The binder, an antibody Fv, covers a surface of ferrous iron transport protein A from a Clostridiaceae bacterium made up of neighbouring strands, a loop between two of them, and flanking helices. Hydrophobic side chains lie along the strands and loop, with arginines and aspartates nearby.

Target sequence: MEPLETKLTLSDIPNGKSAVITEVIAEDGMRRRLQDLGFIVGNNVDSLNTAAIGDLTAYRINGTVIAIRKDDTDNILVEEINV

Starting design: VH: EVQLVESGGGLVQPGGSLRLSCAASGFTFSDYAMNWVRQAPGKGLEWVSYINKRGTSIYYADSVKGRFTISRDNAKNSLYLQMNSLRAEDTAVYYCARLYDDYDLSTSTNAFDYWGQGTLVTVSS VL: DIVMTQSPLSLPVTPGEPASISCRSSQSLDEEILKLFIDWYLQKPGQSPQLLIYLASRRASGVPDRFSGSGSGTDFTLKISRVEAEDVGVYYCMQGGRSYTFGQGTRLEIK

Here is the predicted structure of the unmutated complex.
């Protein structure tokens, strides 16, 4: 029996939780930028805080804190890290 | 050349409705989140509403919630603001503004890099 | 809600002299990157606003290097090293890390 496919995006990870990147499906230019920032398959990412307006969330990746908009994090597939 | 052109302003009575449009050209409209910002005559700037690239995430200032509806039509490169139950305090020049998108940065921004020339809405009896 | 307070509200300046405008937020944000979401806009007479500075200190494209932004926490400053006649207008700060909140504006005038 094939498992049901469930795809989480980085946007789905609650503030205060962490995830592991499984795929980056953004367009070529944005995909390269995200990968240069450390959004590479197997890397950990921590969701920190979200601005109330503008869909902007602070993330920690590779020891650096950056802010990324939901429209871009919707293109980063992840698996949640259970703690 | 990036251009944003607002239209649909005019004189309306309290309780009335208007629909503003913003026509975009010179850039890929569907790649940008958009905002409405207003300025009452002789006053400062006040943010009104936000809509993301795809139209799936929308926010309003408390002063307009329940009365105003932002929307976009990416096929027509157009942004809209439906304004219902208008009040005298809604009198302002309304600007559409593009959210800055610079993929060379290490982080996103919430800055407005291009603004239209504005359209005047006057709410008076 | 965050309130952005600008000082001064009116700033007469002799051409060629420096100018400084401050902007204070009523609250500090929890995350350091979001604290830096401070923009500065100039609205010249009869024109729409234009972006000068974003992320507290970065100049927008085409903005002369006589404009600079700085600050942290709740206190932010726009400086103009040598005011020119074309710099006349109203300057607004905006906080974008929690909400989109503009300051009340600073009118810069040539005296």
């Amino acid at each position: 029996m094939e498992p049901l496919e469930t795809k989480l995006t980085l946007s789905d990870i609650p503030n205060g939780k962490s995830a592991v990147i499984t795929e980056v499906i953004a367009e070529d230019g944005m995909r390269r930028r995200l990968q240069d920032l450390g959004f590479i398959v197997g890397n950990n990412v921590d969701s920190l805080n979200t601005a109330a307006i503008g869909d902007l969330t602070a993330y920690r990746i590779n020891g650096t804190v950056i802010a990324i908009r939901k429209d871009d994090t919707d293109n980063i597939l992840v698996e949640e890290i259970n703690v | 050349e990036v251009q944003l052109v607002e239209s649909g302003g005019g004189l309306v009575q309290p309780g009335g409705s208007l629909r503003l449009s913003c026509a975009a050209s010179g850039f890929t409209f569907s790649d940008y989140a958009m905002n409405w910002v207003r300025q009452a005559p002789g006053k400062g700037l006040e943010w009104v509403s936000y809509i993301n690239k795809r139209g799936t995430s929308i926010y309003y200032a408390d002063s307009v919630k329940g009365r105003f509806t932002i929307s976009r039509d990416n096929a027509k490169n157009s942004l809209y603001l439906q304004m219902n139950s208008l009040r005298a305090e809604d009198t302002a020049v309304y600007y559409c503004a593009r959210l800055y998108d610079d993929y060379d940065l290490s982080t996103s921004t919430n800055a407005f890099d291009y603004w239209g020339q504005g359209t005047l809405v006057t709410v008076s009896s | 809600d965050i309130v952005m307070t600008q000082s001064p509200l009116s700033l007469p300046v002799t051409p060629g002299e420096p100018a400084s405008i401050s902007c204070r937020s009523s609250q500090s944000l929890d995350e350091e990157i979001l604290k830096l979401f401070i923009d500065w806009y100039l609205q010249k007479p009869g024109q729409s606003p234009q972006l000068l500075i974003y992320l507290a200190s970065r100049r927008a494209s085409g903005v002369p290097d006589r404009f600079s932004g700085s600050g942290s926490g709740t206190d932010f400053t726009l400086k103009i090293s040598r005011v020119e006649a074309e710099d006349v207008g109203v300057y607004y700060c905006m906080q974008g890390g929690r909400s989109y909140t503009f300051g009340q504006g600073t009118r810069l005038e040539i005296k």

All structures and outcomes here are computed, and none has been checked by experiment. Heavy- and light-chain residues carry the prefixes H: and L:, target residues have no prefix, and numbering runs sequentially along each chain. Each round modifies the parent, the best design so far.

## Round 1

Pairing H:Y50→K with H:T107→N is predicted to be deleterious. The CDR-H2 tyrosine rests against G54 and hydrogen-bonds to its backbone. Lysine forms a salt bridge with D55 instead, but brings positive charge close to R69, and the hydrogen bonds from H:S57 and H:Y59 to D55 disappear. In CDR-H3, asparagine loses the threonine's bond to the A67 backbone. Either change could be responsible.

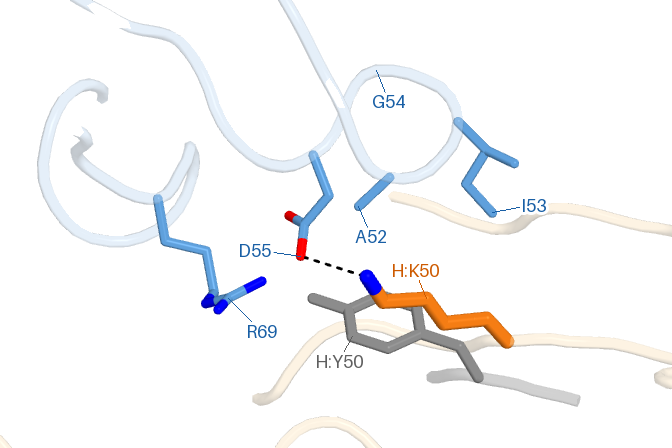
H:Y50→K beside I53, G54, D55 and R69, with the old side chain gray, the new one orange and target residues blue. Throughout, dashed lines are the polar contacts of just the one model drawn; some don't hold up in repeat predictions, and the text doesn't count them.

## Round 2

With H:D104→E and L:S99→T, the ranking is essentially unchanged. The CDR-H3 aspartate only grazes R33, and glutamate finds no steady partner. Threonine's extra methyl group brings CDR-L3 against I53. Elsewhere, H:D101 gains a salt bridge with R69 while H:R54 loses one with D74, so the effects may cancel.

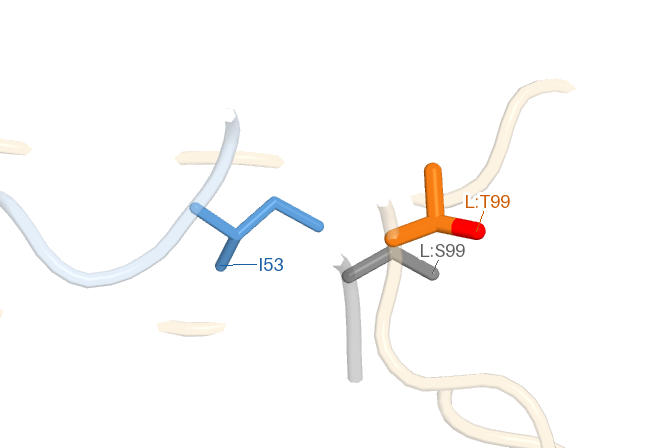
L:S99→T next to I53.

## Round 3

L:D30→Q and L:Y100→W are together predicted to be neutral. Glutamine reaches from CDR-L1 to hydrogen-bond with N49, which aspartate scarcely meets. In CDR-L3, tryptophan lies against I53 as tyrosine does, suggesting that either ring suits this hydrophobic side chain. The starting design remains the parent.

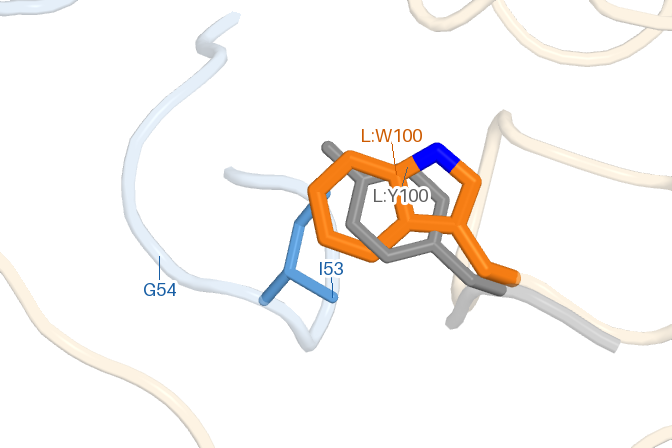
L:Y100→W with I53 and G54.

## Round 4

The combination of H:S108→D and L:L34→W outperforms the parent in silico. In CDR-H3, aspartate keeps the serine's backbone pairing with A67 and adds a salt bridge to R33, a hydrogen bond to the R69 backbone and packing against L56 and I68. These could offset its closeness to the like-charged D72.

In CDR-L1, leucine only brushes N49 and A51. The broad indole of tryptophan spreads over N49, T50, A51, L56, T57, A58 and A67, and hydrogen-bonds to N49. Both changes plausibly contribute, and both are carried forward.

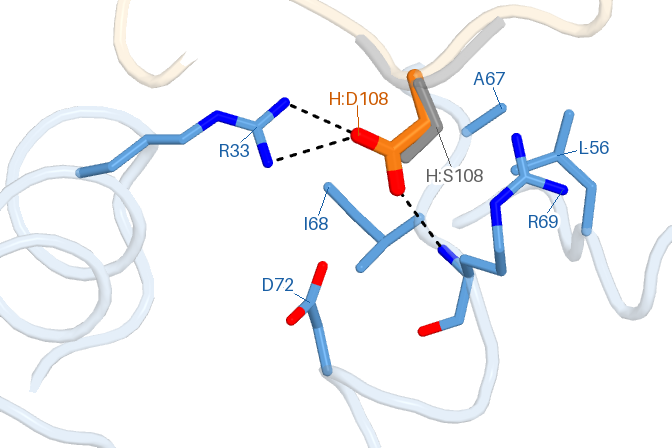
H:S108→D among R33, L56, A67, I68, R69 and D72.

## Round 5

H:L99→I with L:S99→T gives a predicted gain. Isoleucine, at the base of CDR-H3, has less contact with R69 than leucine, and threonine only skims A52, where serine has no steady contact. The contacts do not explain this result. The pair joins the parent.

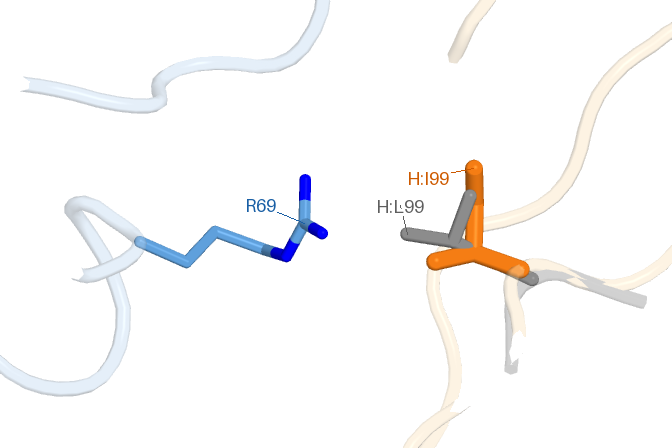
H:L99→I near R69.

## Round 6

A design carrying H:R54→F and L:G97→S ranks level with the parent. Phenylalanine gives up the CDR-H2 arginine's salt bridges to D71 and D74, but rests against D71. Serine preserves the glycine's backbone bond with A52. Those salt bridges appear dispensable, at least in this pairing.

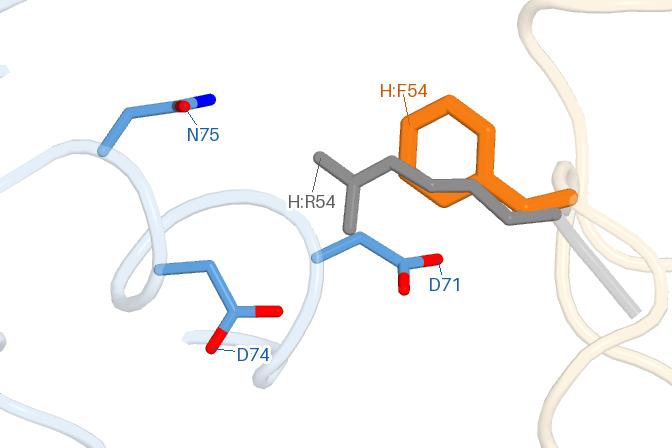
H:R54→F facing D71, D74 and N75.

## Round 7

H:Y50→E plus L:W34→Q brings a large predicted loss. Glutamate still bonds to the G54 backbone but lacks the ring's packing on I53 and G54. Glutamine makes no steady contact with the surface that tryptophan covers. Replacing both aromatics with flexible polar side chains probably leaves too much of the target uncovered.

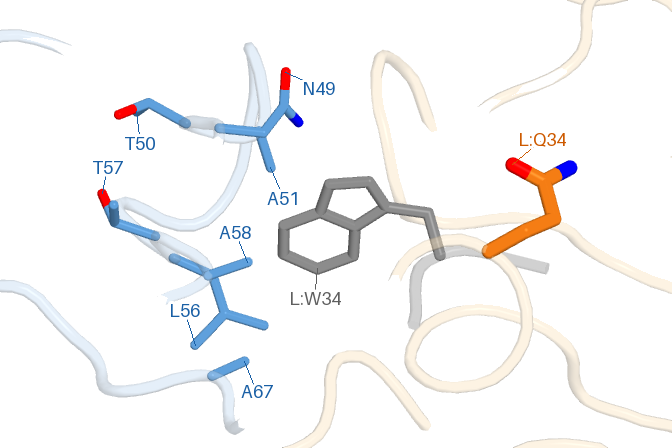
L:W34→Q over N49, A51, L56, A58 and A67.

## Round 8

The variant with H:Y59→V and L:W34→M is inferior by the score. Valine keeps CDR-H2 against I53 but cannot supply the tyrosine's hydrogen bond to D55. Methionine, like glutamine, fails to settle on the tryptophan's patch, which suggests that hydrophobicity alone is insufficient there.

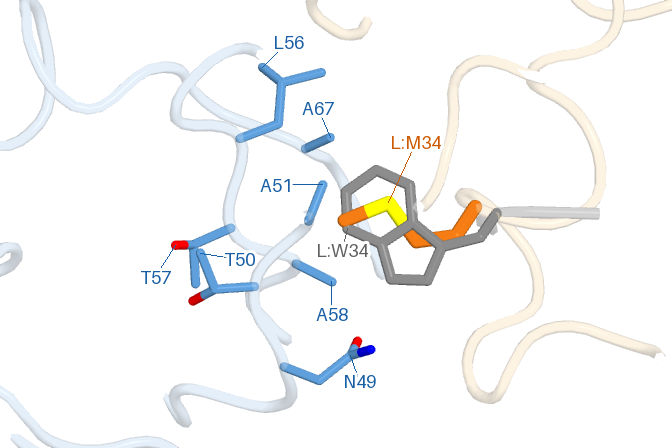
L:W34→M over N49, A51, L56, A58 and A67.

## Round 9

Introducing L:I33→W and L:Y100→W lowers the ranking. Isoleucine fits against V65, I66 and A67, whereas the bulkier tryptophan lies toward N49 and A58, and neighbouring L:W34 loses its hydrogen bond to N49. L:W100 still meets I53 and was tolerated in round 3, so crowding in CDR-L1 is the likelier cause.

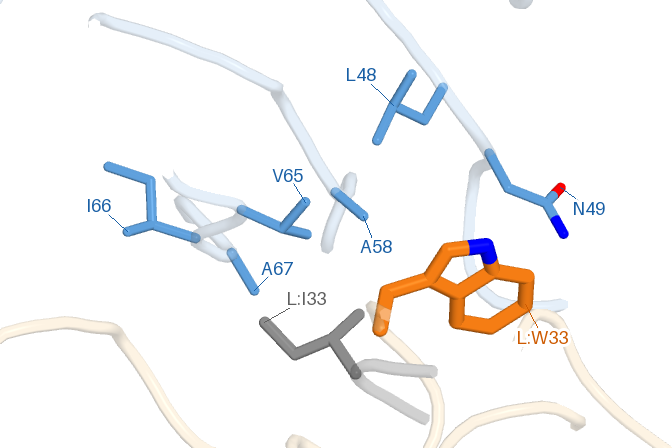
L:I33→W with N49, A58, V65, I66 and A67.

## Round 10

H:D108→S together with L:R98→D underperforms in silico. The restored serine retains backbone pairing with A67 but loses the R33 salt bridge, the R69 bond and the packing on L56 and I68. L:D98 gains backbone bonds to A52 and I53, where arginine hardly makes contact. The result supports aspartate at H:108, though the second change prevents a clean test.

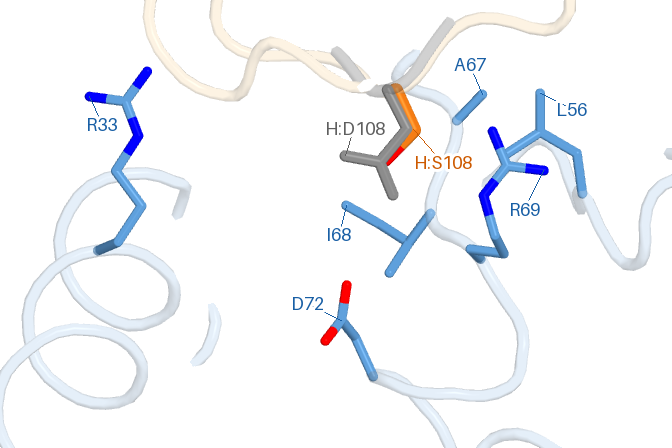
H:D108→S among R33, L56, A67, I68, R69 and D72.

## Round 11

The score is about the same for H:Y50→F with H:T107→M. Phenylalanine keeps the packing on I53 and G54 without the hydrogen bond. Set beside the lysine and glutamate variants, this suggests that the ring matters more than the hydroxyl. Methionine trades the threonine's bond to A67 for packing against I66 and A67.

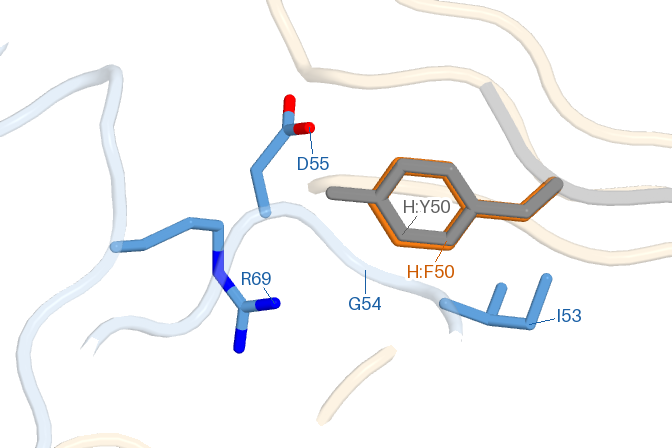
H:Y50→F beside I53, G54, D55 and R69.

## Round 12

H:L105→Y and H:N110→K, both in CDR-H3, are predicted to be strongly deleterious. Asparagine links the I53 backbone and R69 through hydrogen bonds while lying against L56. Lysine loses those links and places its positive charge against R69, where repulsion is likely. H:Y105 also drops the leucine's backbone bond to R33 and may share the blame.

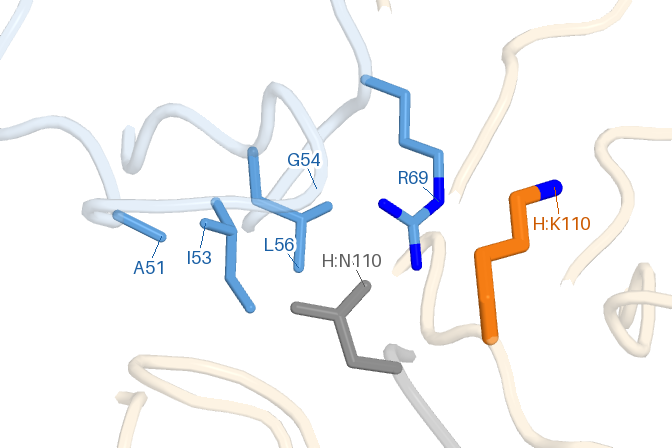
H:N110→K between I53, L56 and R69.

## Round 13

Combining H:N52→S and L:E31→P has no clear predicted effect. The shorter serine in CDR-H2 gives up the asparagine's hydrogen bond and packing at D71. Proline settles against N49, which glutamate only grazes. Either the bond to D71 matters little or the new packing compensates.

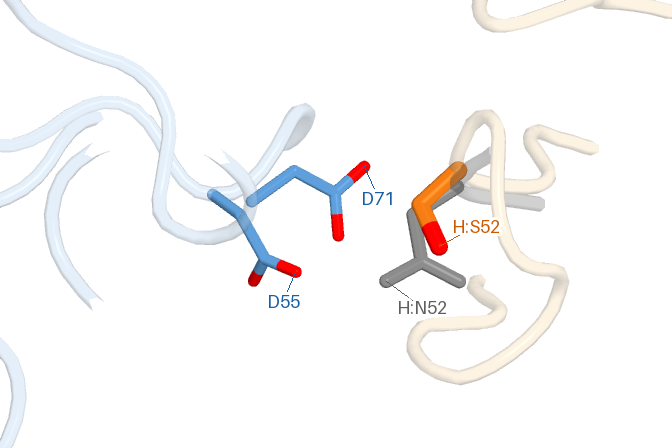
H:N52→S near D55 and D71.

## Round 14

A predicted loss follows H:R54→V with H:T109→K. Valine loses the arginine's salt bridges and, unlike phenylalanine, keeps no steady contact with D71. H:K109 retains the backbone bond to R69 but adds a positive charge to that part of CDR-H3. Lost coverage or unfavorable charge could account for the outcome.

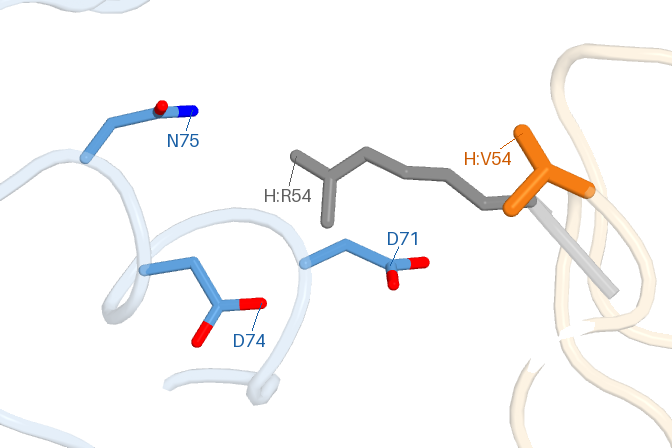
H:R54→V facing D71, D74 and N75.

## Round 15

The H:N52→L and L:R98→M design ranks lower. Leucine packs against R69, K70 and D71 without the asparagine's hydrogen bond. Since serine also lacks that bond and was tolerated, hydrophobic bulk among charged residues is a more plausible problem. Methionine, like arginine, only brushes A52, although an indirect effect remains possible.

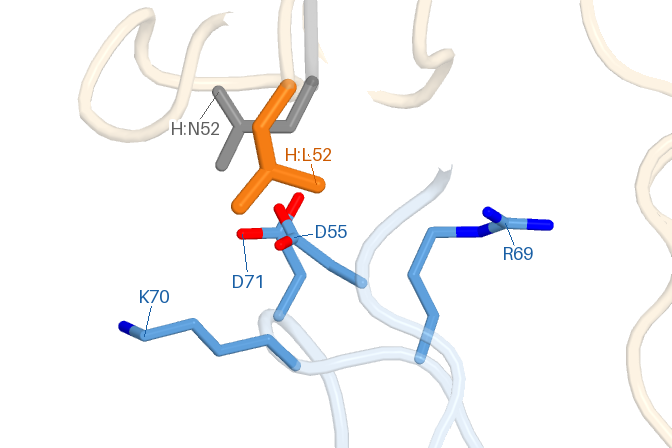
H:N52→L with D55, R69, K70 and D71.

## Round 16

H:S106→N alongside L:W34→L is inferior by the score. Asparagine stays in the same faint contact with R33, L37 and I66 as serine. The restored leucine reaches only A58 and cannot hydrogen-bond to N49. With so little altered at H:106, this is the clearest evidence for the tryptophan, though still indirect.

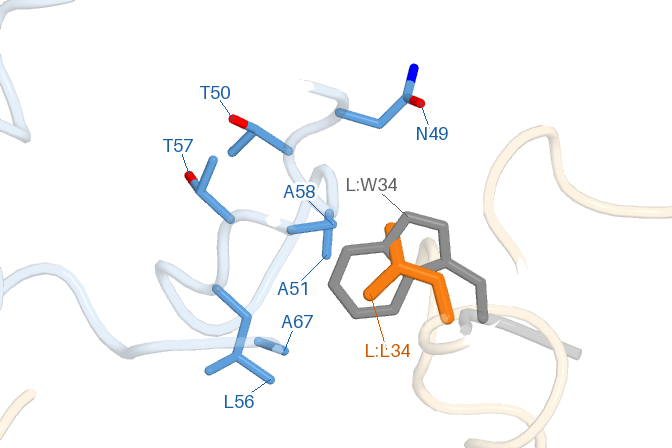
L:W34→L over N49, A51, L56, A58 and A67.

## Round 17

With H:Y103→S and L:Y100→V, the design underperforms in silico. The CDR-H3 tyrosine covers G29 and M30 on a helix, while serine leaves them and just skims R33. Valine still meets I53, but offers less surface than a ring. Salt bridges from CDR-H2 to D72 and D74 also vanish, so the cost cannot be assigned to one site.

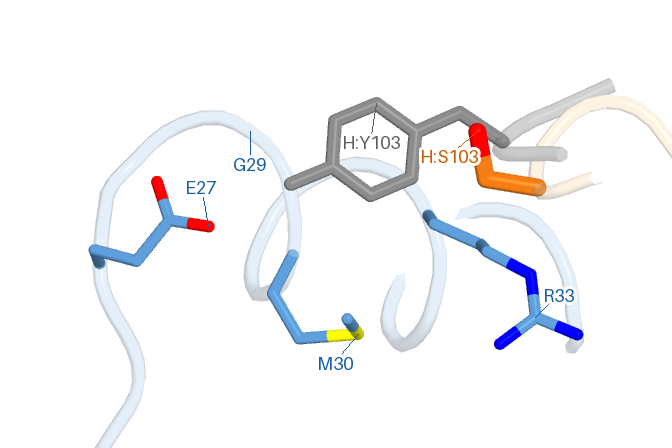
H:Y103→S near E27, G29, M30 and R33.

## Round 18

H:Y59→I paired with H:N110→H ranks far lower. Isoleucine, like valine, keeps contact with I53 but loses the bond to D55. Histidine stays against L56 without the asparagine's bonds to I53 and R69, and H:Y50 loses its hold on I53 and G54. Both replacements of H:N110 accompany large losses, suggesting that its compact amide is hard to substitute.

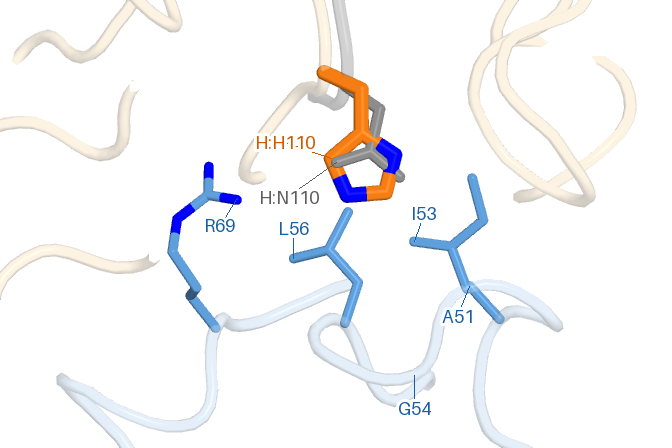
H:N110→H between I53, L56 and R69.

## The overall best design

The best design comes from round 5 and carries H:L99→I, H:S108→D, L:L34→W and L:S99→T. It ranks far higher than the start, and its interface is predicted with confidence.

Final design: VH: EVQLVESGGGLVQPGGSLRLSCAASGFTFSDYAMNWVRQAPGKGLEWVSYINKRGTSIYYADSVKGRFTISRDNAKNSLYLQMNSLRAEDTAVYYCARIYDDYDLSTDTNAFDYWGQGTLVTVSS VL: DIVMTQSPLSLPVTPGEPASISCRSSQSLDEEIWKLFIDWYLQKPGQSPQLLIYLASRRASGVPDRFSGSGSGTDFTLKISRVEAEDVGVYYCMQGGRTYTFGQGTRLEIK

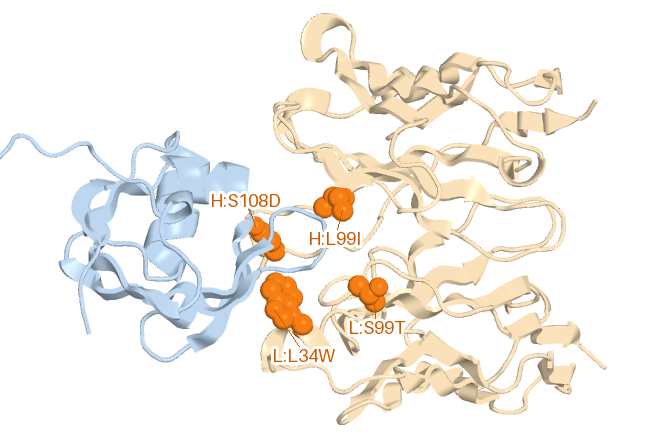
The final complex, with the target pale blue, the binder pale orange and side chains that differ from the start as orange spheres.

## What this target wants

The predictions favor tryptophan at L:34, covering the patch around N49, A51, L56 and A58, with compact L:I33 beside it on V65, I66 and A67. In CDR-H3, they favor aspartate at H:108, pairing its backbone with A67 and its charge with R33, and asparagine at H:110, joining I53 to R69.

Around I53, the favored side chains are aromatic: tyrosine or phenylalanine at H:50, tyrosine or tryptophan at L:100, and tyrosine at H:59, whose hydroxyl can reach D55. H:Y103 is worth keeping over G29 and M30. Near D71, the models accept a small polar residue at H:52 and arginine or phenylalanine at H:54.

The predictions disfavor lysine near R69, hydrophobic bulk at H:52, a large ring at L:33, and smaller or flexible replacements for the interface aromatics. Because every change comes paired with another, these preferences for individual positions remain inferences.